Target, an EthD domain-containing protein from Actinomycetes: MTVKVVGLYGQPADPAGWERRYAEDHLPLAAAIPGLRAQRAAKVHGTADGSESPFYLVGELVFDDVDAVQAGMSSPEGQAAATNFAELAPPGSLLLVVEETFDRTF

Starting design, a 78-residue minibinder: GKKKSKKLSAEQFLRLMNIIIQAAVNGKLSAESAEELFQLLAEFSTDPEFDEFKKLLKKAFKKIDDPELRDRALSILQ

Co-folded model of the target and the binder:
Amino acid sequence: MTVKVVGLYGQPADPAGWERRYAEDHLPLAAAIPGLRAQRAAKVHGTADGSESPFYLVGELVFDDVDAVQAGMSSPEGQAAATNFAELAPPGSLLLVVEETFDRTF
Amino acid sequence: GKKKSKKLSAEQFLRLMNIIIQAAVNGKLSAESAEELFQLLAEFSTDPEFDEFKKLLKKAFKKIDDPELRDRALSILQ
Repeated sequence: MTVKVVGLYGQPADPAGWERRYAEDHLPLAAAIPGLRAQRAAKVHGTADGSESPFYLVGELVFDDVDAVQAGMSSPEGQAAATNFAELAPPGSLLLVVEETFDRTF
Repeated sequence: GKKKSKKLSAEQFLRLMNIIIQAAVNGKLSAESAEELFQLLAEFSTDPEFDEFKKLLKKAFKKIDDPELRDRALSILQ
């Protein structure tokens, strides 16, 4: 069952500088994780009520199952990516591991 | 005899990773999270695969409010 590691990044004080470090440092480190099936990032445009989101960007790492997540994240590449996340992530950021329980494409 | 070849379960590893990263990012480590972390570290602290996490662990442990727990935690990372 597909499992994702989801980074919810808080609002950075310097969005342009943060985006450069994310693109130049984090994305290549995360791309090296063994077993990774897909890597996605999406900037948050707001909330449904128009209020400011607590999060600036949502990053996703997609794996085949929870064992693949463990193997990838415990590898040297996975540990380097996690260390970079902790250094890069603004205050209020979260790291979630989620299991897809339903998937439908139209 | 104790089976030292047993690896962390995926669930245990994800809890460990989440505790370490939350403490490093947000600067807080609850007493409950610290106790769980100590138990997991006692089983797996000699695994060389955790070398990169040692920096994050040191940051997390320095934020423990209880000085006795903090000193014990830092000594484990020797």

The site spans a largely helical stretch of the target, from Val66 to Ala89, and the strand carrying Leu95 and Val97. The binder starts with its first helix along this surface and its third against target Gln79 and Thr83. All structures and binding effects here are model predictions, and experiments might show otherwise. Each design is compared with the parent, the best design so far.

## A31K/Q78D

Binder Ala31, in the second helix, and Gln78, at the chain's end, make no steady target contact. What does A31K/Q78D do to predicted affinity? Nothing meaningful, so the parent stays. Neither new charge finds a partner on the target.

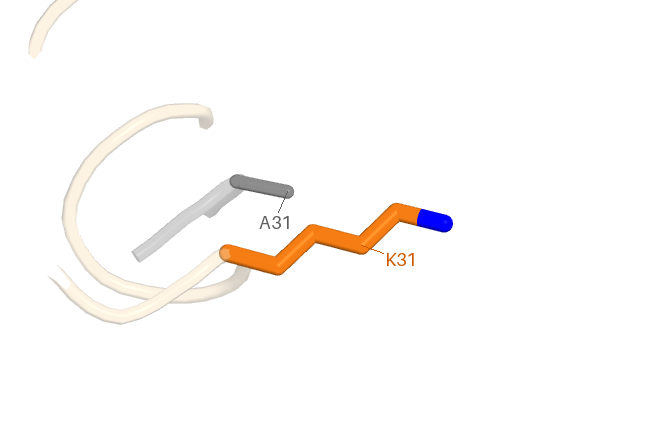
A31K, with no target residue close enough to draw; close-ups show old side chains gray, new ones orange and target residues blue. Throughout, dashed lines are the polar contacts of just the one model drawn; the description keeps to bonds found in a majority of the models.

## M17Q/N18Q/V25A/N26S

In the first helix, Met17 packs against target Met73, Asn18 grazes Leu95, Val25 rests on Phe85, Ala86 and Ala89, and Asn26 hydrogen-bonds to the Gly92 backbone. Would M17Q/N18Q/V25A/N26S disrupt binding? Yes, predicted binding weakens, and the model cannot place the binder reliably. Losing hydrophobic surface at binder positions 17 and 25 is a plausible cause, though no edit is isolated.

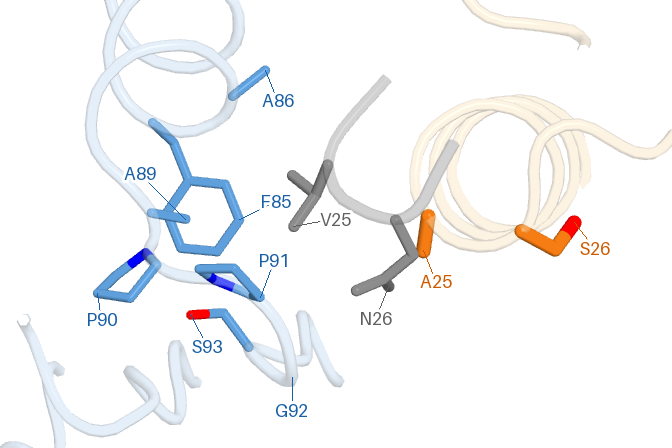
V25A/N26S laid onto the parent's pose, near target Phe85, Ala86, Ala89 and Gly92.

## L8I/A31K

Binder Leu8, in the opening loop, hydrogen-bonds through its backbone to target Gln70, while Ala31 has no steady partner. How would you characterise the effect of L8I/A31K? Favourable: predicted binding improves, and this becomes the parent. Ile8 keeps the bond, Lys31 stays free, and binder Leu56 gains target Ala82. That contact also appeared with A31K/Q78D, so it hardly explains the gain.

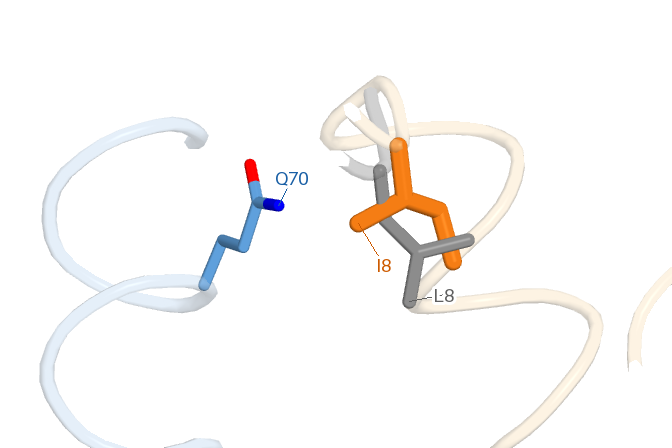
L8I beside target Gln70.

## S9H

Binder Ser9, just before the first helix, brushes target Gln70. What consequence would you predict for S9H? Probably far weaker engagement, with no dependable pose. Serine often caps the start of a helix, and histidine may do this poorly here.

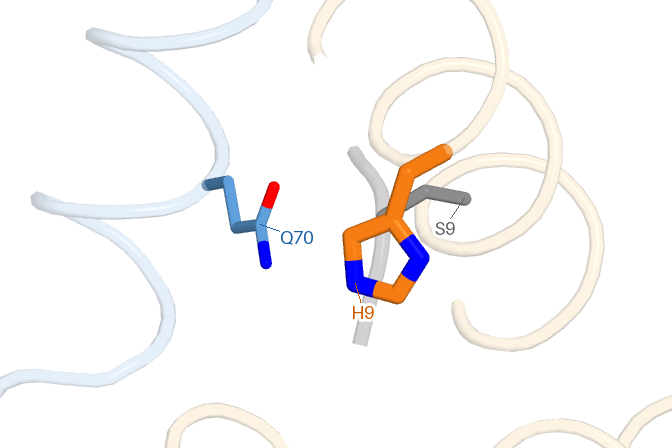
S9H beside target Gln70.

## S9I/N26H/E52F/K63Q

Ser9 lies near target Gln70, and Asn26 bonds to the backbone of target Gly92 and Ser93. In the third helix, Glu52 packs and bonds with target Gln79, while Lys63 skims Ala86. Does S9I/N26H/E52F/K63Q leave affinity intact? No, predicted affinity drops sharply, and placement becomes uncertain. Losing Ser9 could suffice, although the other edits may contribute.

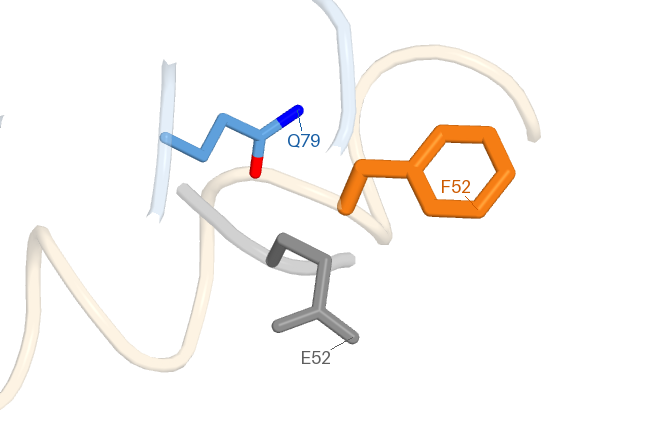
E52F laid onto the parent's pose, beside target Gln79.

## Q39K

Binder Gln39, in the second helix, has no lasting target contact. What does Q39K do to predicted affinity? It lowers it. Lysine gains no partner, while binder Glu52 loses its backbone bond to target Gln79 and Phe53 loses its packing there. The added charge may act indirectly, by disturbing how the helices sit.

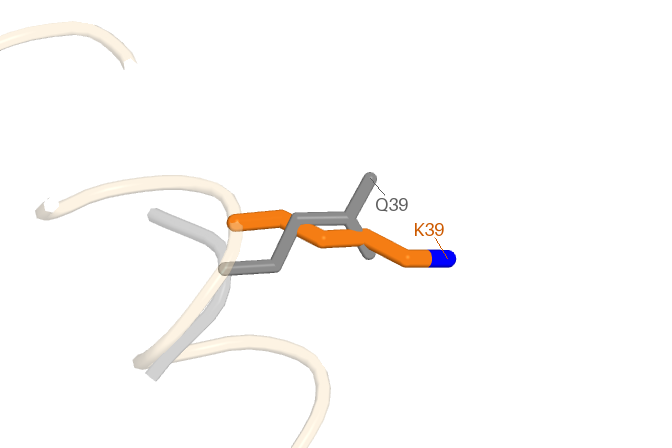
Q39K with the parent laid onto the new pose, and no target residue within drawing range.

## M17F/Q39K

In this parent, Met17 only lightly touches target Met73, Ala82 and Leu95, and Gln39 has no steady contact. Would M17F/Q39K disrupt binding? Yes, binding is predicted to weaken. Phe17 nevertheless packs against all three target residues, while Lys39 remains unpaired. Since Q39K is harmful alone, the loss cannot be pinned on the ring.

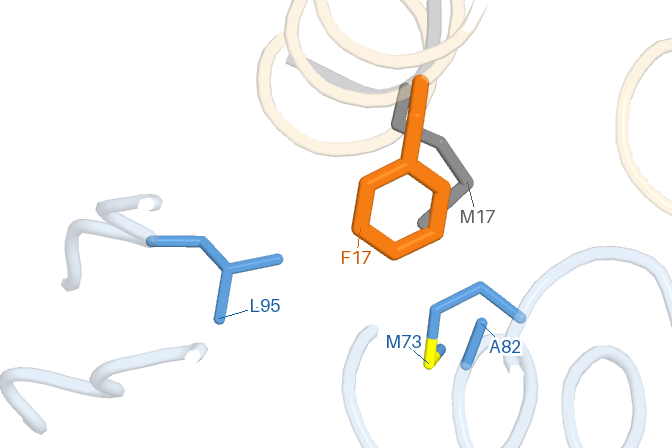
M17F among target Met73, Ala82 and Leu95.

## A10K

Ala10 begins the binder's first helix, packing against target Val66 and Gln70 and bonding to the latter through its backbone. How does A10K affect binding? Very unfavourably: predicted binding suffers badly, and no trustworthy pose emerges. A long, charged side chain probably cannot fit where a methyl group sits so close.

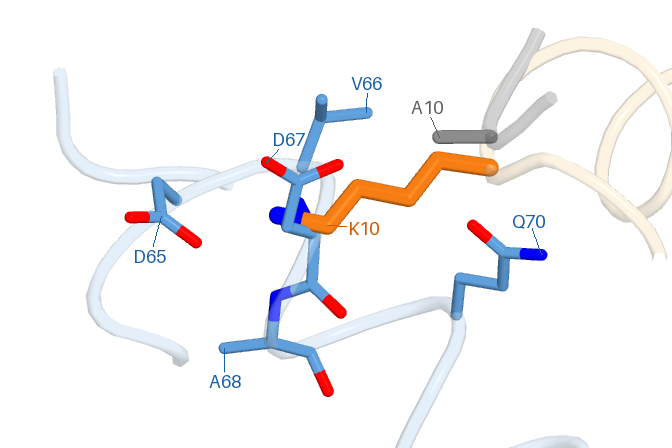
A10K laid onto the parent's pose, near target Val66, Asp67 and Gln70.

## F13L/L14P/I21L/N26L

Along the first helix, Phe13 meets target Gln70, Met73 and Ser74, Leu14 meets Val97, Ile21 meets Phe85 and Leu95, and Asn26 bonds to the Gly92 and Ser93 backbone. What would you predict for F13L/L14P/I21L/N26L? Probably much weaker engagement, with the binder's position unresolved. Helix-breaking proline is a natural suspect, but the other edits also alter contacts.

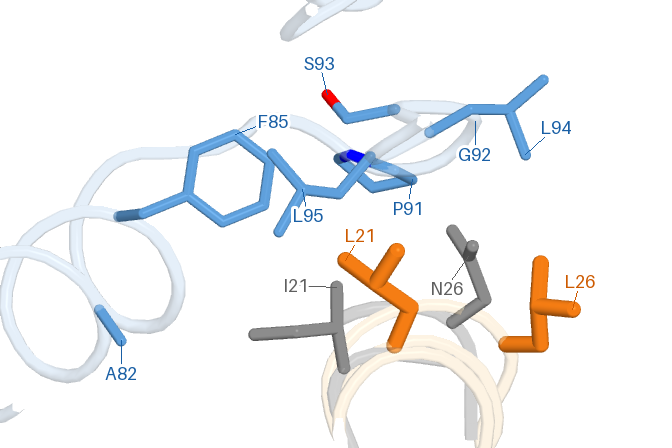
I21L/N26L laid onto the parent's pose, near target Phe85, Gly92, Ser93 and Leu95.

## S5N/A10K

Binder Ser5, in the opening loop, has no steady partner, while Ala10 sits against target Val66 and Gln70. Does S5N/A10K leave affinity intact? No, predicted affinity falls steeply, without a reliable pose. This matches A10K alone, so Asn5 offers no apparent rescue.

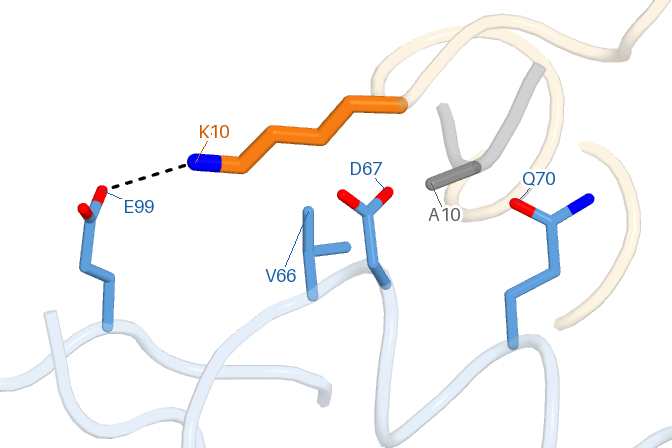
A10K near target Val66, Asp67, Gln70 and Glu99.

## Q22W

Gln22, in the binder's first helix, grazes target Ser93, Leu94 and Leu95. What does Q22W do to predicted affinity? It reduces it. Trp22 packs against target Leu94, and binder Leu14 reaches Val69. However, binder Ile21 loses target Leu95, Asn26 its bond to Ser93, and Phe53 its contact with Gln79. The bulky ring may win its contact by displacing others.

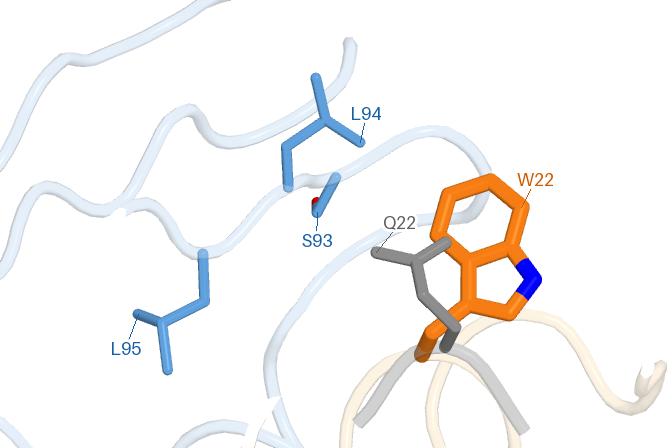
Q22W beside target Ser93, Leu94 and Leu95.

## F44A

Binder Phe44, in the second helix, makes no steady target contact. Would F44A disrupt binding? No, it greatly enhances predicted binding and gives a new parent. Ala44 has no partner either, but the pose shifts: binder Leu14 gains target Val66 and Val69, and Lys31 reaches Thr83. Binder Asn26 and Glu52 give up their hydrogen bonds to the target. Removing the ring may let the helices settle differently, bringing the second against the target.

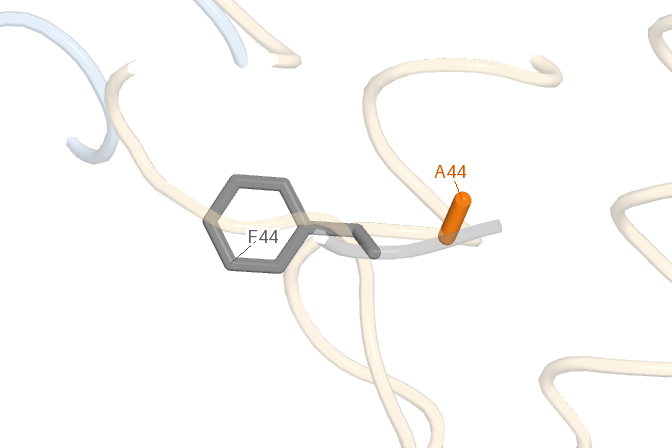
F44A with the previous parent laid onto the new pose, and no target residue near enough to show.

## I8E/Q22M/E35V/F38L

Ile8 bonds through its backbone to target Gln70, and Gln22 brushes Ser93 and Leu94. In the second helix, Glu35 rests on target Thr83, and Phe38 on Gln79 and Ala82. How would you characterise I8E/Q22M/E35V/F38L? Unfavourable: modelled binding suffers. Met22 packs against target Leu94 and Val35 keeps Thr83, but Glu8 loses the bond and the smaller Leu38 scarcely reaches its partners. Either loss could matter.

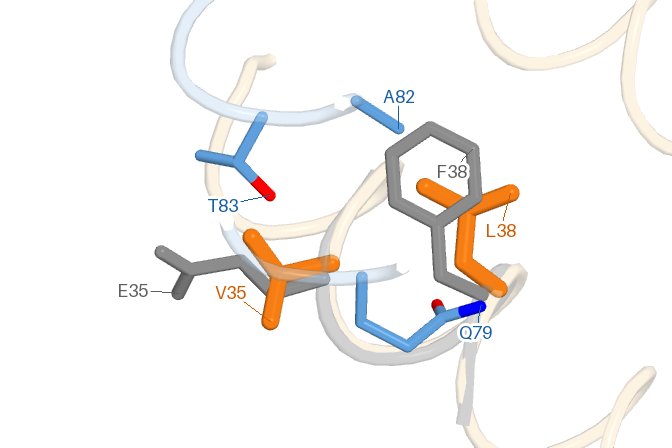
E35V/F38L against target Gln79, Ala82 and Thr83.

## S33T

Binder Ser33, in the second helix, has no regular target contact. What follows from S33T? Probably no change in predicted engagement, and the parent is kept. Threonine adds just a methyl group and likewise stays clear of the target.

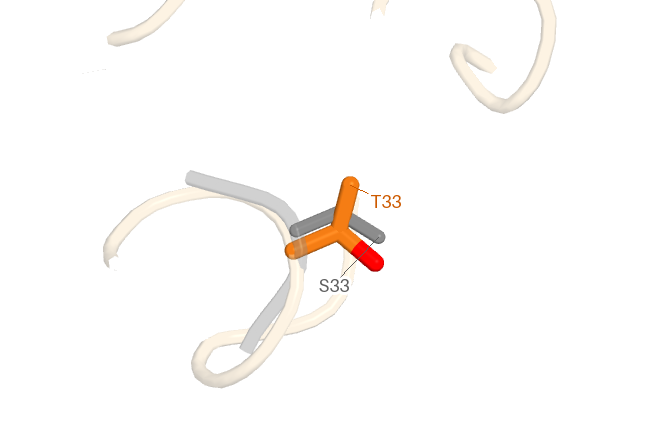
S33T, with no target residue close enough to draw.

## S5N/M17F/Q39Y/D47E

Binder loop residues Ser5 and Asp47 lack steady partners, Met17 packs against target Met73, and Gln39 now grazes Gln79. Does S5N/M17F/Q39Y/D47E leave affinity unchanged? No, predicted affinity actually increases, making this the parent.

Phe17 spans target Met73, Ala82 and Leu95, and binder Ile21 gains Ala82, although binder Ala10 loses its packing on Gln70 and Phe13 on Ser74. Tyr39 only skims target Gln79, and Asn5 and Glu47 remain free. A ring filling the hydrophobic patch is an appealing explanation, but the edits share the credit.

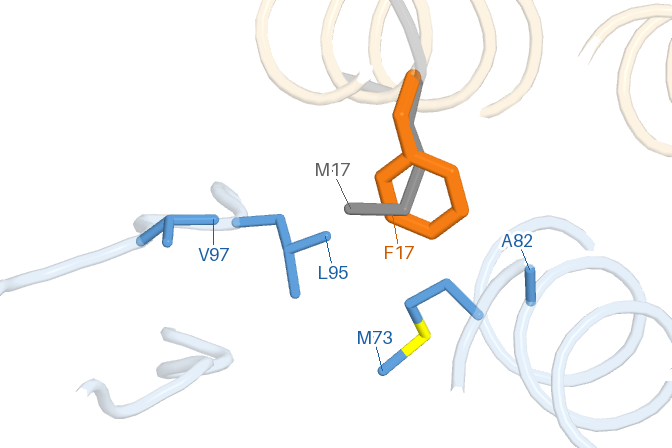
M17F among target Met73, Ala82, Leu95 and Val97.

## Y39F

Binder Tyr39 makes glancing contact with target Gln79. What does Y39F do to predicted affinity? It holds steady, and the parent keeps tyrosine. Phe39 makes the same light contact, suggesting that the hydroxyl contributes little.

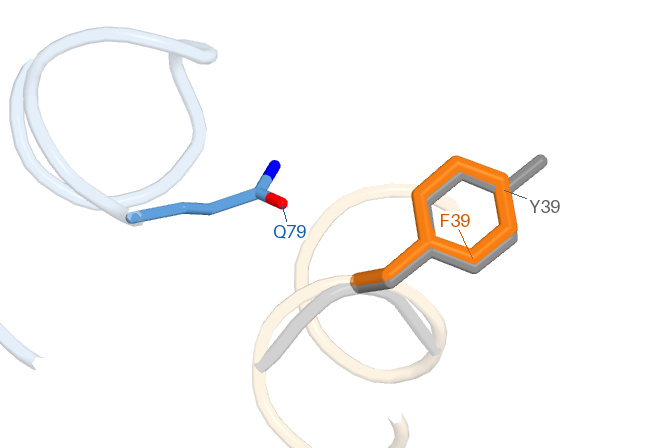
Y39F beside target Gln79.

## F17A

Binder Phe17 sits against target Met73, Ala82 and Leu95. Would F17A disrupt binding? Yes, severely, the model predicts. Ala17 hardly reaches target Met73. Binder Ala10 and Phe13 recover their earlier packing, but binder Leu14 loses target Val66, Ile21 loses Ala82, and Phe38 loses Gln79. A large hydrophobic side chain here appears to anchor the surrounding interface.

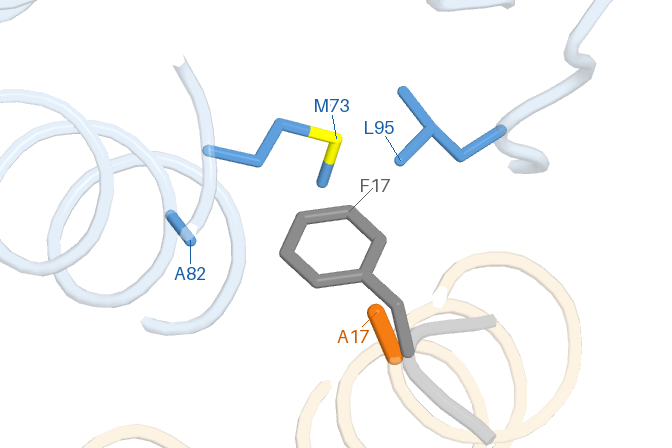
F17A facing target Met73, Ala82 and Leu95.

## I8Y/F13S/L14V/A24M

Ile8 bonds to target Gln70, Phe13 packs against Gln70 and Met73, Leu14 covers Val66, Val69 and Val97, and Ala24 brushes Ala86. What is the effect of I8Y/F13S/L14V/A24M? Strongly unfavourable: predicted binding is far weaker. The pose moves, leaving Tyr8, Ser13 and Met24 without steady partners and Val14 just touching target Leu95. Binder Lys31 and Glu35 also lose their hold. Shrinking two hydrophobic side chains probably unseats the helix, though neither edit is tested alone.

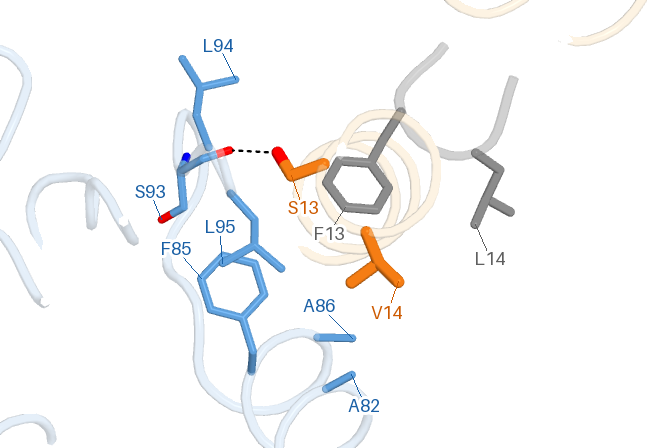
F13S/L14V with the parent laid onto the new pose, near target Ala82, Phe85 and Leu95.

## K31L

Binder Lys31 packs against target Thr83 and Glu87, forming a salt bridge with the latter. What consequence would you expect from K31L? Probably no change in modelled engagement, so lysine stays. Leu31 packs against target Ala86 and Glu87, which may make up for the lost bridge.

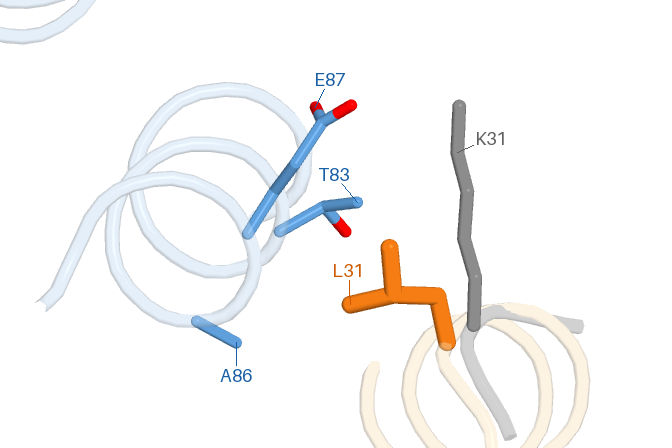
K31L beside target Thr83, Ala86 and Glu87.

## What the predictions favour

The best design carries S5N/L8I/M17F/A31K/Q39Y/F44A/D47E. It has a confidently modelled interface and is predicted to bind far better than the start.

Its sequence: GKKKNKKISAEQFLRLFNIIIQAAVNGKLSKESAEELFYLLAEASTEPEFDEFKKLLKKAFKKIDDPELRDRALSILQ

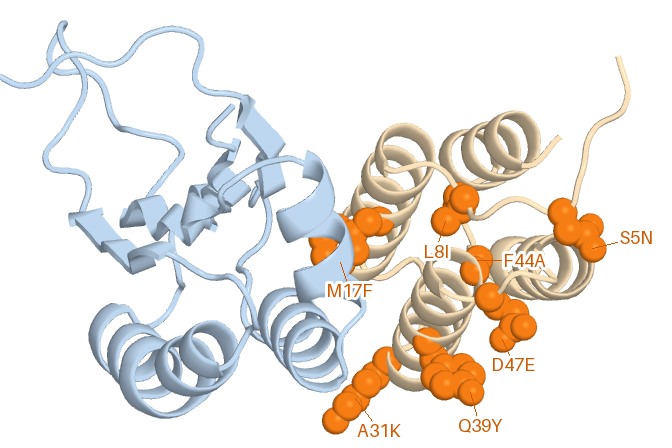
The final complex, with the target pale blue, the binder pale orange and side chains that differ from the start as orange spheres.

The predictions favour a continuous hydrophobic face on the binder's first helix. The clearest need is a large side chain at position 17, where phenylalanine covers target Met73, Ala82 and Leu95. Around it, Phe13 meets target Gln70 and Met73, Leu14 meets Val66, Val69 and Val97, Ile21 meets Ala82, Phe85 and Leu95, and Val25 meets Phe85 and Ala89. These flanking positions were changed only in groups, so their individual worth is less certain.

The second helix completes the interface, with Phe38 on target Gln79 and Ala82, Glu35 on Thr83, and Ala42 on Ser74. Binder Ser45 and the Ile8 backbone hydrogen-bond to target Gln70. Position 31 accepts lysine or leucine, so its salt bridge looks optional.

The predictions also favour keeping binder Ser9 and Ala10 small, and alanine over phenylalanine at 44, though that residue has no steady target contact. They argue against lysine at 10 or 39, tryptophan at 22, and stripping hydrophobic bulk from the first helix.